Fitting a nanobody to a surface of helix, strand and loop

A binder at this site has to deal with several kinds of chemistry at once: a helix that mixes polar and nonpolar side chains, a largely hydrophobic strand, and loops that carry acidic groups. Every polar group it covers gives up water and needs another partner, and every side chain it brings needs room. The target is a phosphoribulokinase/uridine kinase domain-containing protein from leotiomyceta, and the binder is a nanobody (VHH). All structures and binding effects described here are predicted by computation, and none is an experimental finding.

Target sequence: MFSSLSPPKARFDSSRSSSPQESKRIVVGIAGVPGSGKTTLASLTAARVNELYLESHRDEDPVAVAVPMDGFHYTREHLAGMANAAEAIHRRGAAFTFDAEGFRRLIESLTAPESKTVTAPSFDHATKDPVADAITIPPSTRIVLVEGNYCALDKPVWRDAAALLTERWFIDTPPSLAHQRLATRHLASGIVATAEEGWARATGPDDLNAQEIRACRLPCDEVLLIT

Starting nanobody sequence: QVQLVESGGGLVQAGGSLRLSCAASGRTSIIYAMGWFRQAPGKERESVAAIDWRSGNTHYADSVKGRFTISRDNSKNTVYLQMNSLKPEDTAVYYCAAAGSYSISDEDAYIYWGQGTQVTVSS

The two are predicted to dock like this:
């Protein structure tokens, strides 16, 4: 398992980023269907890059961070105010229920020629709403792993954000495994009360999102096959 | 490498209190969040509480809000879980975990895990 999660050494070699102010950040988008393992991959990759970096830079700050897309969910209040509110609430997690423009602006800020402090929202799973400016990415962070369903989506606004990424990675997870993971997560998180309800959600609304992700996927630099 | 060591588990009567501790050691500068998870026999592991390592923002499962408090002592690289008004349904193995991601309430972000400490609440 660890071999599929190890970053290519050339991409994350800290010697190539000698001056934060004089080079762009490396920003990798990690995409995949719901339940594909994006969050774990991003977290492991960031941790591994930092371990390697700090072996030769013992007293420095970590160079890598993983940042989720889920902070760009529209709030539940926002969804309720939309013209198609009933659909938006039912389909929460679909691309149109996210603040795609906000996500594009984040990627623009992260990839700017001169790196500045950038903030991003987080998602609070207890309140089920985003929290503005909860994440701070200082200029010293040179590698950002942004993970989310739509990091490689070929749709308006999303494709503009994806075009700015240094690389796009896709986790190719068999539908049955993705459904199983997601149904388990829904039950464990309390979104549903029974295993049958978890499966119904995973194979219903979540699967519609998965179909769009697969059908509208941009070319990716890495495709990770999960078995 | 990051190592996590839990302590403070044990047997307590319903209505009682326990305080769990988790000491982090090794390369702790790569940690973005720490949290407590629990697994009762025959159940899926679930998030209990988490704290953002930088901001101090906290997250709690609905089942423990108002009863449990997560806190941290950065000088000791330690997180605590104060558990008050304990109920038999709080009986579980409690795990400390650390994340390399800002998704502090998402178990999938937690990549370093302790070995667990048993908490048993008698009726």
């Amino acid at each position: 398992m660890f071999s599929s999660l190890s970053p290519p050494k050339a991409r994350f070699d800290s010697s190539r980023s000698s001056s934060p102010q004089e080079s762009k950040r490396i920003v990798v988008g990690i995409a995949g269907v719901p339940g594909s393992g994006k969050t774990t991959l991003a977290s492991l990759t960031a941790a591994r890059v930092n371990e390697l970096y700090l072996e030769s830079h013992r007293d420095e700050d970590p160079v890598a961070v993983a940042v989720p897309m889920d902070g760009f969910h529209y709030t539940r209040e926002h969804l309720a105010g939309m013209a198609n509110a009933a659909e938006a609430i039912h389909r929460r997690g679909a691309a149109f229920t996210f603040d795609a423009e906000g996500f594009r602006r984040l990627i623009e800020s992260l990839t700017a020629p001169e790196s500045k402090t950038v903030t991003a929202p987080s998602f609070d799973h207890a309140t089920k709403d985003p929290v503005a400016d909860a994440i701070t990415i200082p200029p010293s962070t040179r590698i950002v792993l942004v993970e989310g369903n739509y990091c490689a989506l070929d749709k308006p606004v999303w494709r503009d954000a994806a075009a700015l990424l240094t690389e796009r990675w896709f986790i190719d997870t068999p539908p049955s495994l993705a459904h199983q993971r997601l149904a388990t997560r829904h039950l464990a998180s309390g979104i549903v009360a029974t295993a049958e309800e978890g499966w119904a959600r995973a194979t219903g609304p979540d699967d519609l999102n998965a179909q769009e992700i697969r059908a509208c996927r941009l070319p990716c630099d890495e495709v990770l096959l999960i078995t | 490498q990051v190592q996590l060591v839990e302590s403070g588990g044990g047997l307590v009567q319903a209505g009682g209190s326990l305080r769990l501790s988790c000491a982090a050691s090794g390369r702790t500068s790569i940690i973005y969040a720490m949290g407590w998870f629990r697994q009762a026999p025959g159940k899926e592991r679930e998030s209990v509480a988490a704290i953002d390592w930088r901001s101090g923002n906290t997250h709690y499962a609905d089942s423990v809000k108002g009863r449990f408090t997560i806190s941290r002592d950065n000088s000791k690289n330690t997180v605590y879980l104060q558990m008050n008004s304990l109920k038999p349904e709080d009986t579980a193995v409690y795990y400390c975990a650390a994340a390399g991601s800002y998704s502090i309430s998402d178990e999938d972000a937690y990549i370093y895990w302790g070995q667990g400490t048993q908490v048993t609440v008698s009726s």

Residues are numbered sequentially along each chain, without an antibody numbering scheme. At the start, the binder's CDR3 lies against the target helix around Ser43 and the strand around Val65, and its Asp108 forms a salt bridge with target Arg185. CDR1 meets the same helix farther along, near Asn50, and also reaches the strand. Each design makes one replacement in the running best, initially the starting nanobody, and is compared with it.

A109S, in CDR3, ranks worse. The backbone of Ala109 hydrogen-bonds to target Ser43, whereas serine only grazes Thr39 and Ser43. Binder Ser101 picks up a bond to Ser43, but Gly100 loses its own, and CDR1 loses contacts with target Glu51 and Ala64. The added hydroxyl seems to disturb how the loop sits on the helix, so alanine stays.

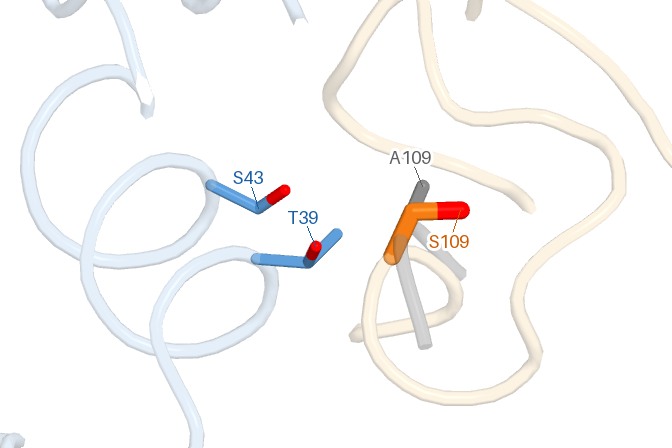
A109S beside target Thr39 and Ser43, with the old side chain in gray, the new one in orange and target residues in blue. Each close-up shows one of several predicted models, with close polar atoms joined by dashes; the description keeps to bonds found in a majority of the models.

Y102R, also in CDR3, comes out about level in the prediction. Tyr102 rests against target Val65 and Ile135, and arginine, with its long aliphatic stem, keeps that packing. It adds a backbone-to-backbone hydrogen bond with Ala66 and a bond to the backbone of Thr136. Elsewhere, new hydrogen bonds form, but binder Asp106 comes close to the like-charged target Asp70. The ring appears dispensable, though the extra bonds bring no net gain, and the running best is unchanged.

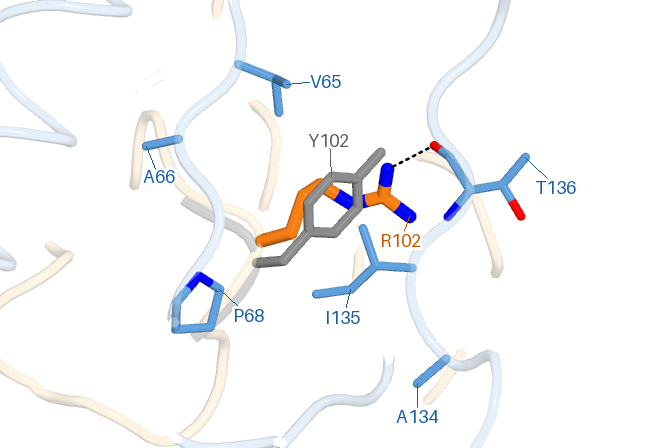
Y102R with target Val65, Ala66, Pro68, Ala134, Ile135 and Thr136.

The predicted effect of S101A is neutral. This CDR3 serine makes only glancing contact with target Ser43, Ala66 and Pro68, while alanine settles against Ser43 and Ala66. Either small side chain seems acceptable here, and serine is retained.

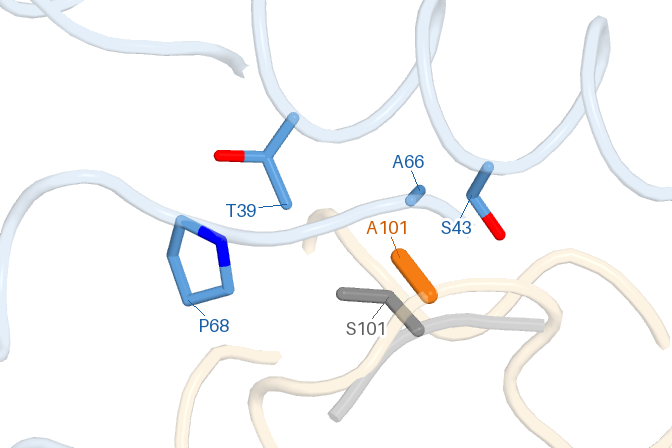
S101A with target Thr39, Ser43, Ala66 and Pro68.

In CDR1, S29D ranks about the same as the running best. Serine and aspartate both just brush target Leu54 and Pro62. The short acidic side chain finds no partner and probably stays in water, so it is not carried forward.

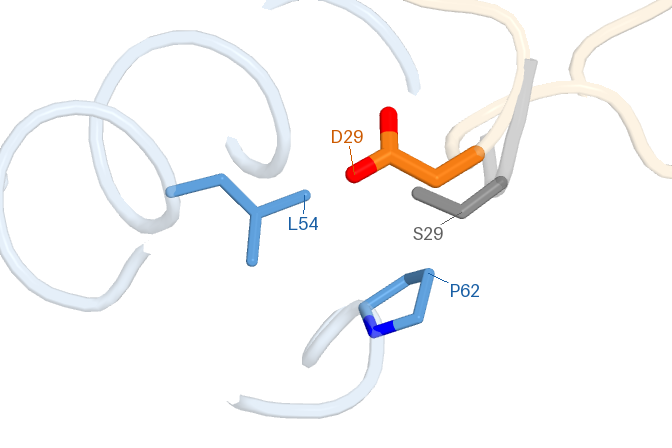
S29D with target Leu54 and Pro62.

G100E comes out far behind in the prediction. Gly100, in CDR3, uses its backbone to hydrogen-bond with target Ser43. With glutamate there, the nanobody cannot be placed reliably on the target, so there are no new contacts to interpret. Glycine lets a main chain approach a surface closely, and a larger side chain may prevent that. Glycine is kept.

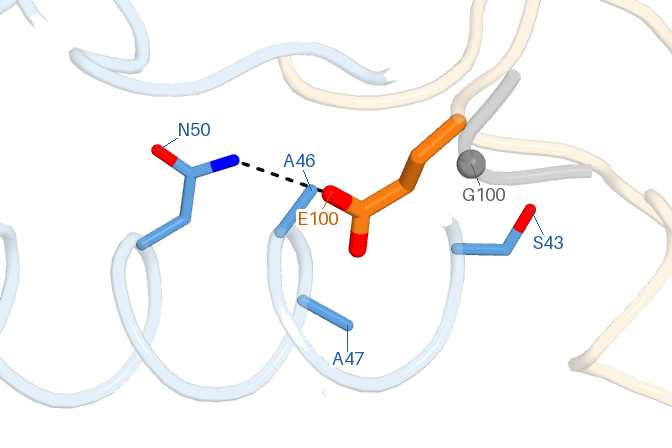
G100E with target Ser43, Ala46, Ala47 and Asn50.

For I30K, in CDR1, the predicted effect is strongly negative. Ile30 lies on the target helix at Ala47, Asn50 and Glu51. Lysine keeps Asn50 but shifts toward Leu54 and Pro62, forming no salt bridge with Glu51. Although binder Ser101 gains a bond to Ser43, hydrogen bonds from Tyr32, Gly100 and Ser105 disappear. The compact, nonpolar isoleucine probably helps seat both loops, and it remains.

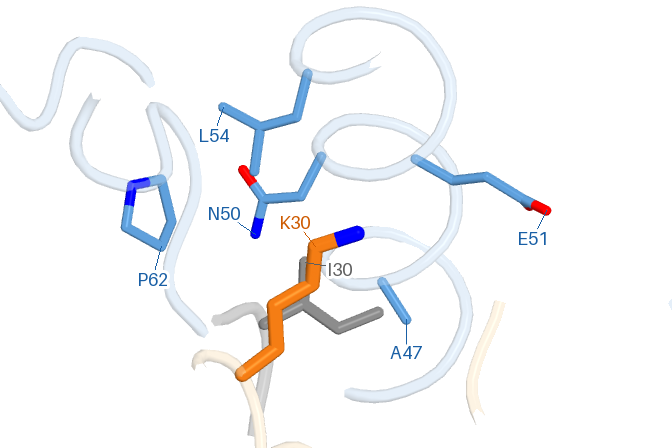
I30K with target Ala47, Asn50, Glu51, Leu54 and Pro62.

Y102L ranks better and becomes the running best. Leucine keeps the tyrosine's contacts with target Val65 and Ile135, and its backbone now pairs with that of Ala66. Binder Tyr32 gains packing against Ala64, Ser105 trades its bond to His125 for one to the backbone of Phe123, Tyr112 lets go of Glu51, and Asp106 approaches target Asp70. Arginine also made the Ala66 bond without improving the design, so that bond alone is an unlikely explanation. Leucine may simply fit this hydrophobic patch better.

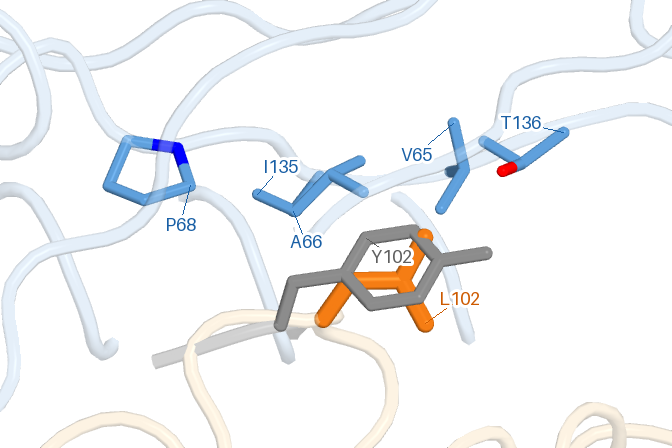
Y102L with target Val65, Ala66, Pro68, Ile135 and Thr136.

A109L ranks far worse. Where alanine allowed a backbone hydrogen bond to target Ser43, leucine leaves the complex without a dependable predicted arrangement. Since both a small polar and a larger nonpolar replacement fall behind, this CDR3 position probably has room for little more than a methyl group. Alanine stays.

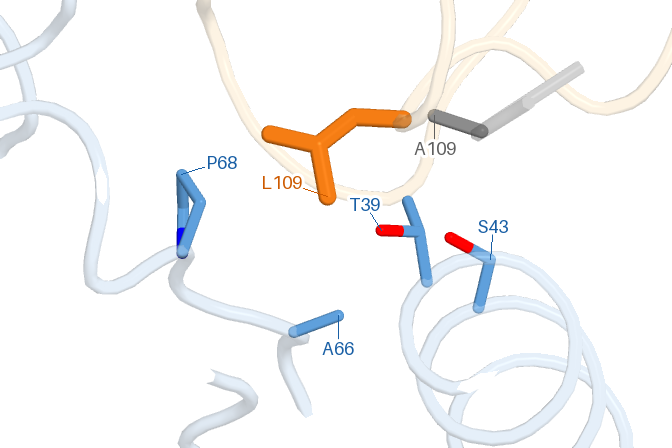
A109L with target Thr39, Ser43, Ala66 and Pro68.

With I111Y, the design comes out far behind in the prediction. Ile111, late in CDR3, nestles against target Ser43 and Leu44, while the tyrosine version yields no trustworthy binding geometry. A long, rigid ring may be too much for this spot on the helix, though there is no reliable structure to confirm a clash. The running best keeps isoleucine.

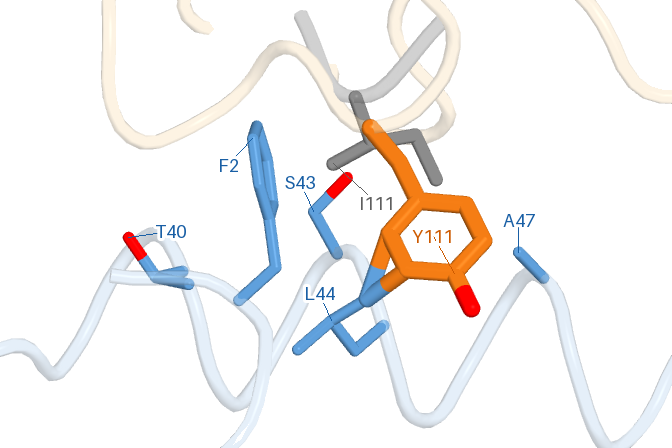
I111Y with target Phe2, Thr40, Ser43, Leu44 and Ala47.

The predicted effect of S29R is positive. Serine hardly reached target Leu54 and Pro62, but arginine extends from CDR1 to hydrogen-bond with the backbone of target Arg58 and Glu60. Its guanidinium group is a good donor for main-chain carbonyls, and the acidic surroundings may welcome its charge, although no salt bridge appears. Reach and donor groups, which aspartate did not supply, are the likely advantage. This design is now the running best, with Arg29 and Leu102.

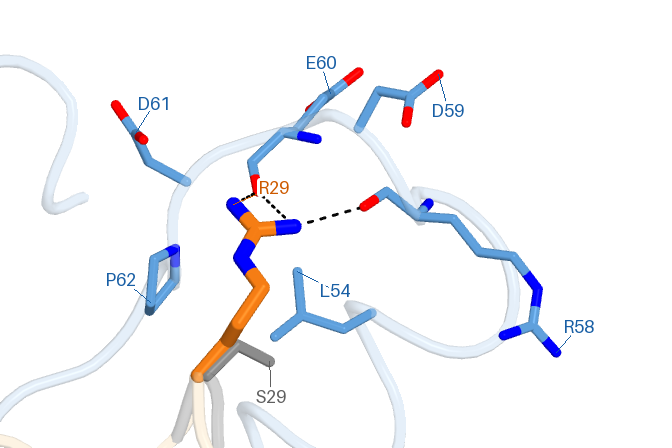
S29R with target Leu54, Arg58, Asp59, Glu60, Asp61 and Pro62.

D106Y, in CDR3, comes out behind in the prediction. Asp106 touches target His125 and sits near the like-charged Asp70. Tyrosine removes that pairing and contacts both His125 and Arg185, which looks attractive locally. However, binder Ser105 loses a bond to the backbone of His125, and binder Arg54 loses contact with Pro62. Accommodating the ring may cost more than relieving the repulsion gains, so aspartate is retained.

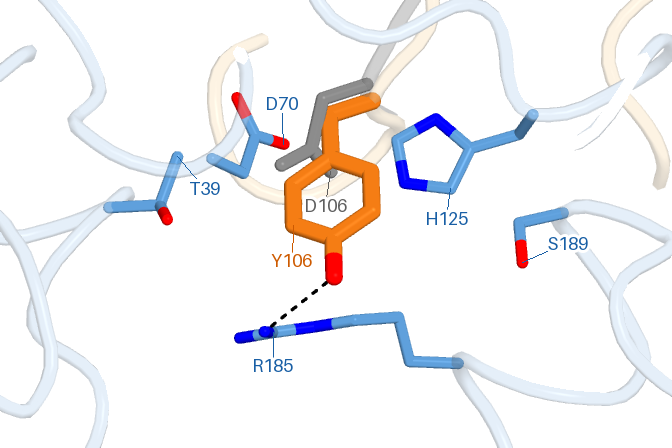
D106Y with target Thr39, Asp70, His125, Arg185 and Ser189.

G100I has a strongly negative predicted effect. Glycine's backbone bond to target Ser43 gives way to a complex with no reliable placement, as happened with glutamate. A similar result from charged and hydrophobic side chains points to size, or to a backbone shape that favors glycine, as the likely constraint. Gly100 remains.

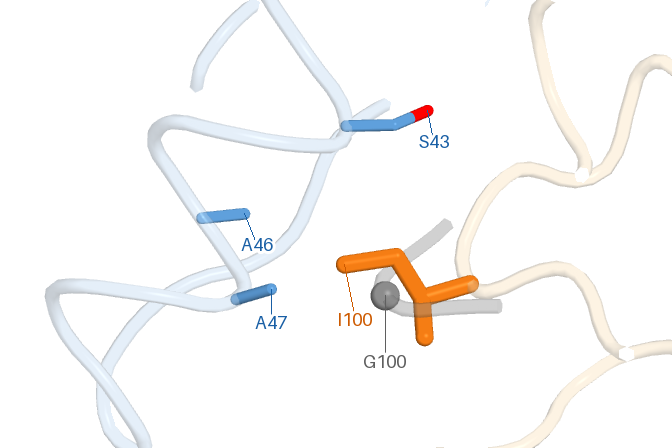
G100I with target Ser43, Ala46 and Ala47.

Y32F, in CDR1, leaves the ranking essentially unchanged. Tyr32 hydrogen-bonds to the backbone of target Ala64 and lies against Ala64 and Val65. Phenylalanine, lacking the hydroxyl, gives up the bond and rests on Pro62 and Val65. Either the bond is worth little on its own or the shifted packing compensates. Tyrosine stays in the running best.

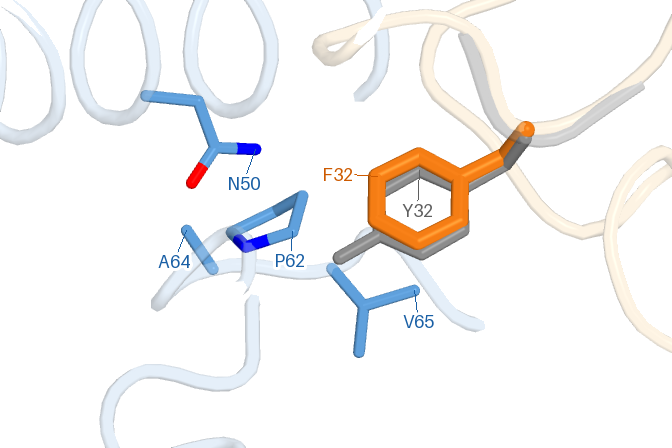
Y32F with target Asn50, Pro62, Ala64 and Val65.

Y32W comes out ahead in the prediction. Tryptophan keeps the tyrosine's contacts, including a hydrogen bond to the backbone of target Ala64, and spreads onto Pro62 and Pro138. Binder Asn57 also gains a bond to the backbone of Ala134, and Gly100 pairs with the backbone of Ala66. The broad indole plausibly covers more nonpolar surface than either smaller ring while still offering a donor. Trp32 joins Arg29 and Leu102 in the running best.

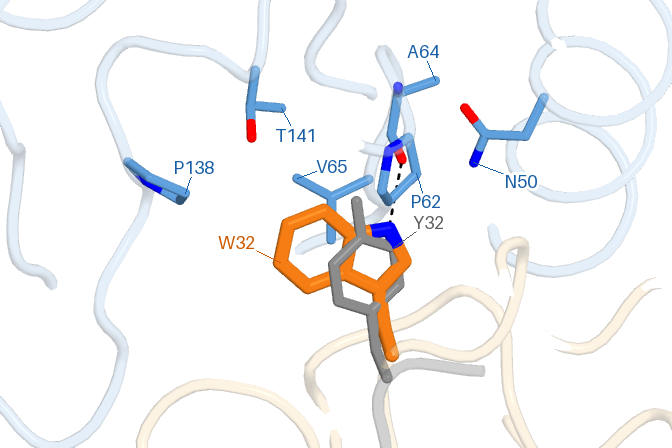
Y32W with target Asn50, Pro62, Ala64, Val65, Pro138 and Thr141.

L102V ranks far worse. In the running best, Leu102 touches target Val65, Val67 and Ile135. Valine keeps the backbone bond with Ala66 and the contacts with Val67 and Ile135, but loses Val65. Binder Trp32 also comes away from Pro62, and Ser101 stops packing against Ser43. Tyrosine, arginine and leucine all reach Val65, which suggests that valine is too short or branches too near the backbone. Leucine is kept.

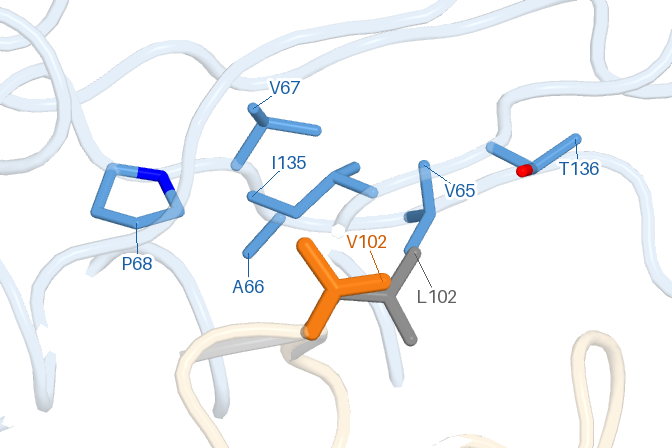
L102V with target Val65, Ala66, Val67, Pro68, Ile135 and Thr136.

In CDR2, H59W has a neutral predicted effect. His59 hydrogen-bonds to target Asp124, and tryptophan does the same while adding contact with Ala126. Meanwhile, binder Gln1 loses its backbone bond to Glu51, and Arg27 loses its salt bridge with Glu55. The local gain may be offset by those distant losses, and histidine stays.

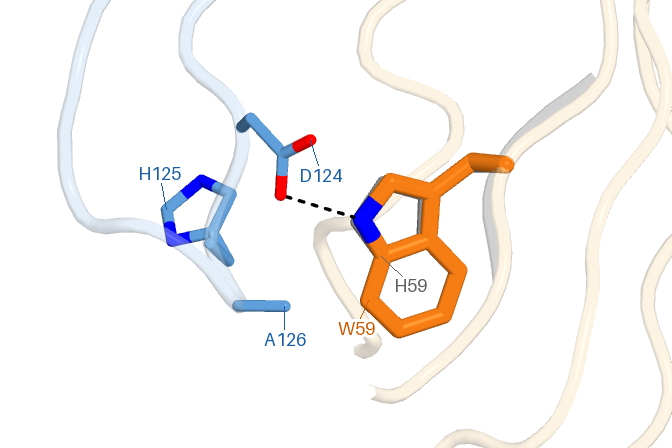
H59W with target Asp124, His125 and Ala126.

N57G comes out even with the running best in the prediction. Asn57, in CDR2, hydrogen-bonds to the backbone of target Ala134, whereas glycine makes no lasting contact. That bond apparently contributes little, perhaps because water can serve the same groups about as well. The replacement is not carried forward.

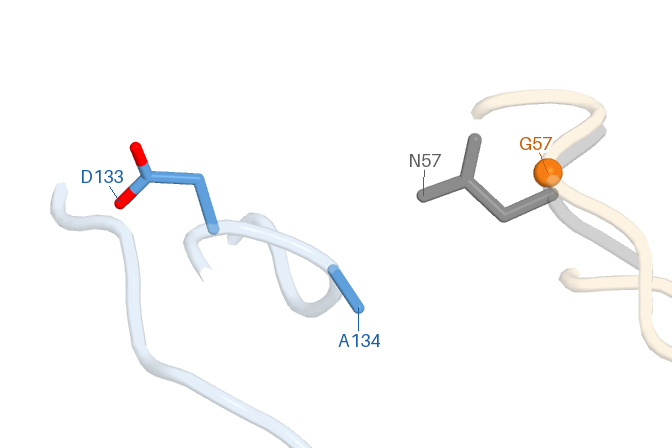
N57G with target Asp133 and Ala134.

The best design overall carries S29R, Y32W and Y102L. It ranks far better than the starting nanobody, and its interface is predicted with confidence.

Final nanobody sequence: QVQLVESGGGLVQAGGSLRLSCAASGRTRIIWAMGWFRQAPGKERESVAAIDWRSGNTHYADSVKGRFTISRDNSKNTVYLQMNSLKPEDTAVYYCAAAGSLSISDEDAYIYWGQGTQVTVSS

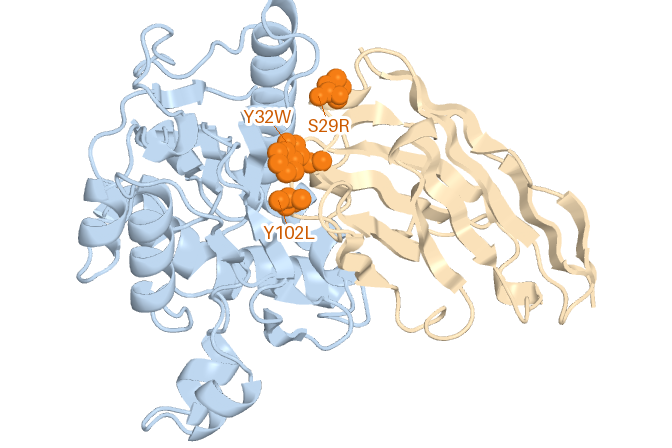
The whole final complex, with the target in pale blue, the binder in pale orange and the side chains that differ from the start as orange spheres.

Against this target's helix, the predictions favor a close approach by CDR3. Binder Gly100 and Ala109 offer their backbones to target Ser43, while Ile111 and, from CDR1, Ile30 supply compact nonpolar packing. Avoid enlarging positions 100 and 109, placing tyrosine at 111 or putting lysine at 30. Binder Asp108 holds its salt bridge with target Arg185 in both the starting and final models, though its importance was not tested.

Along the strand, the predictions favor hydrophobic coverage combined with backbone hydrogen bonds. Position 102 does best with leucine, which spans target Val65, Val67 and Ile135, and poorly with the shorter valine. Position 32 does best with tryptophan, which bonds to Ala64 and reaches Pro62 and Pro138. At the acidic target loop, binder position 29 benefits from the long reach and donor groups of arginine. Binder positions 57, 59 and 101 tolerate the replacements tried without gaining from them, and position 106 fares better as aspartate than as tyrosine despite the nearby target Asp70. Overall, the predictions favor extending contact from positions 29 and 32 and refining the fit at 102, while preserving the snug packing against the helix.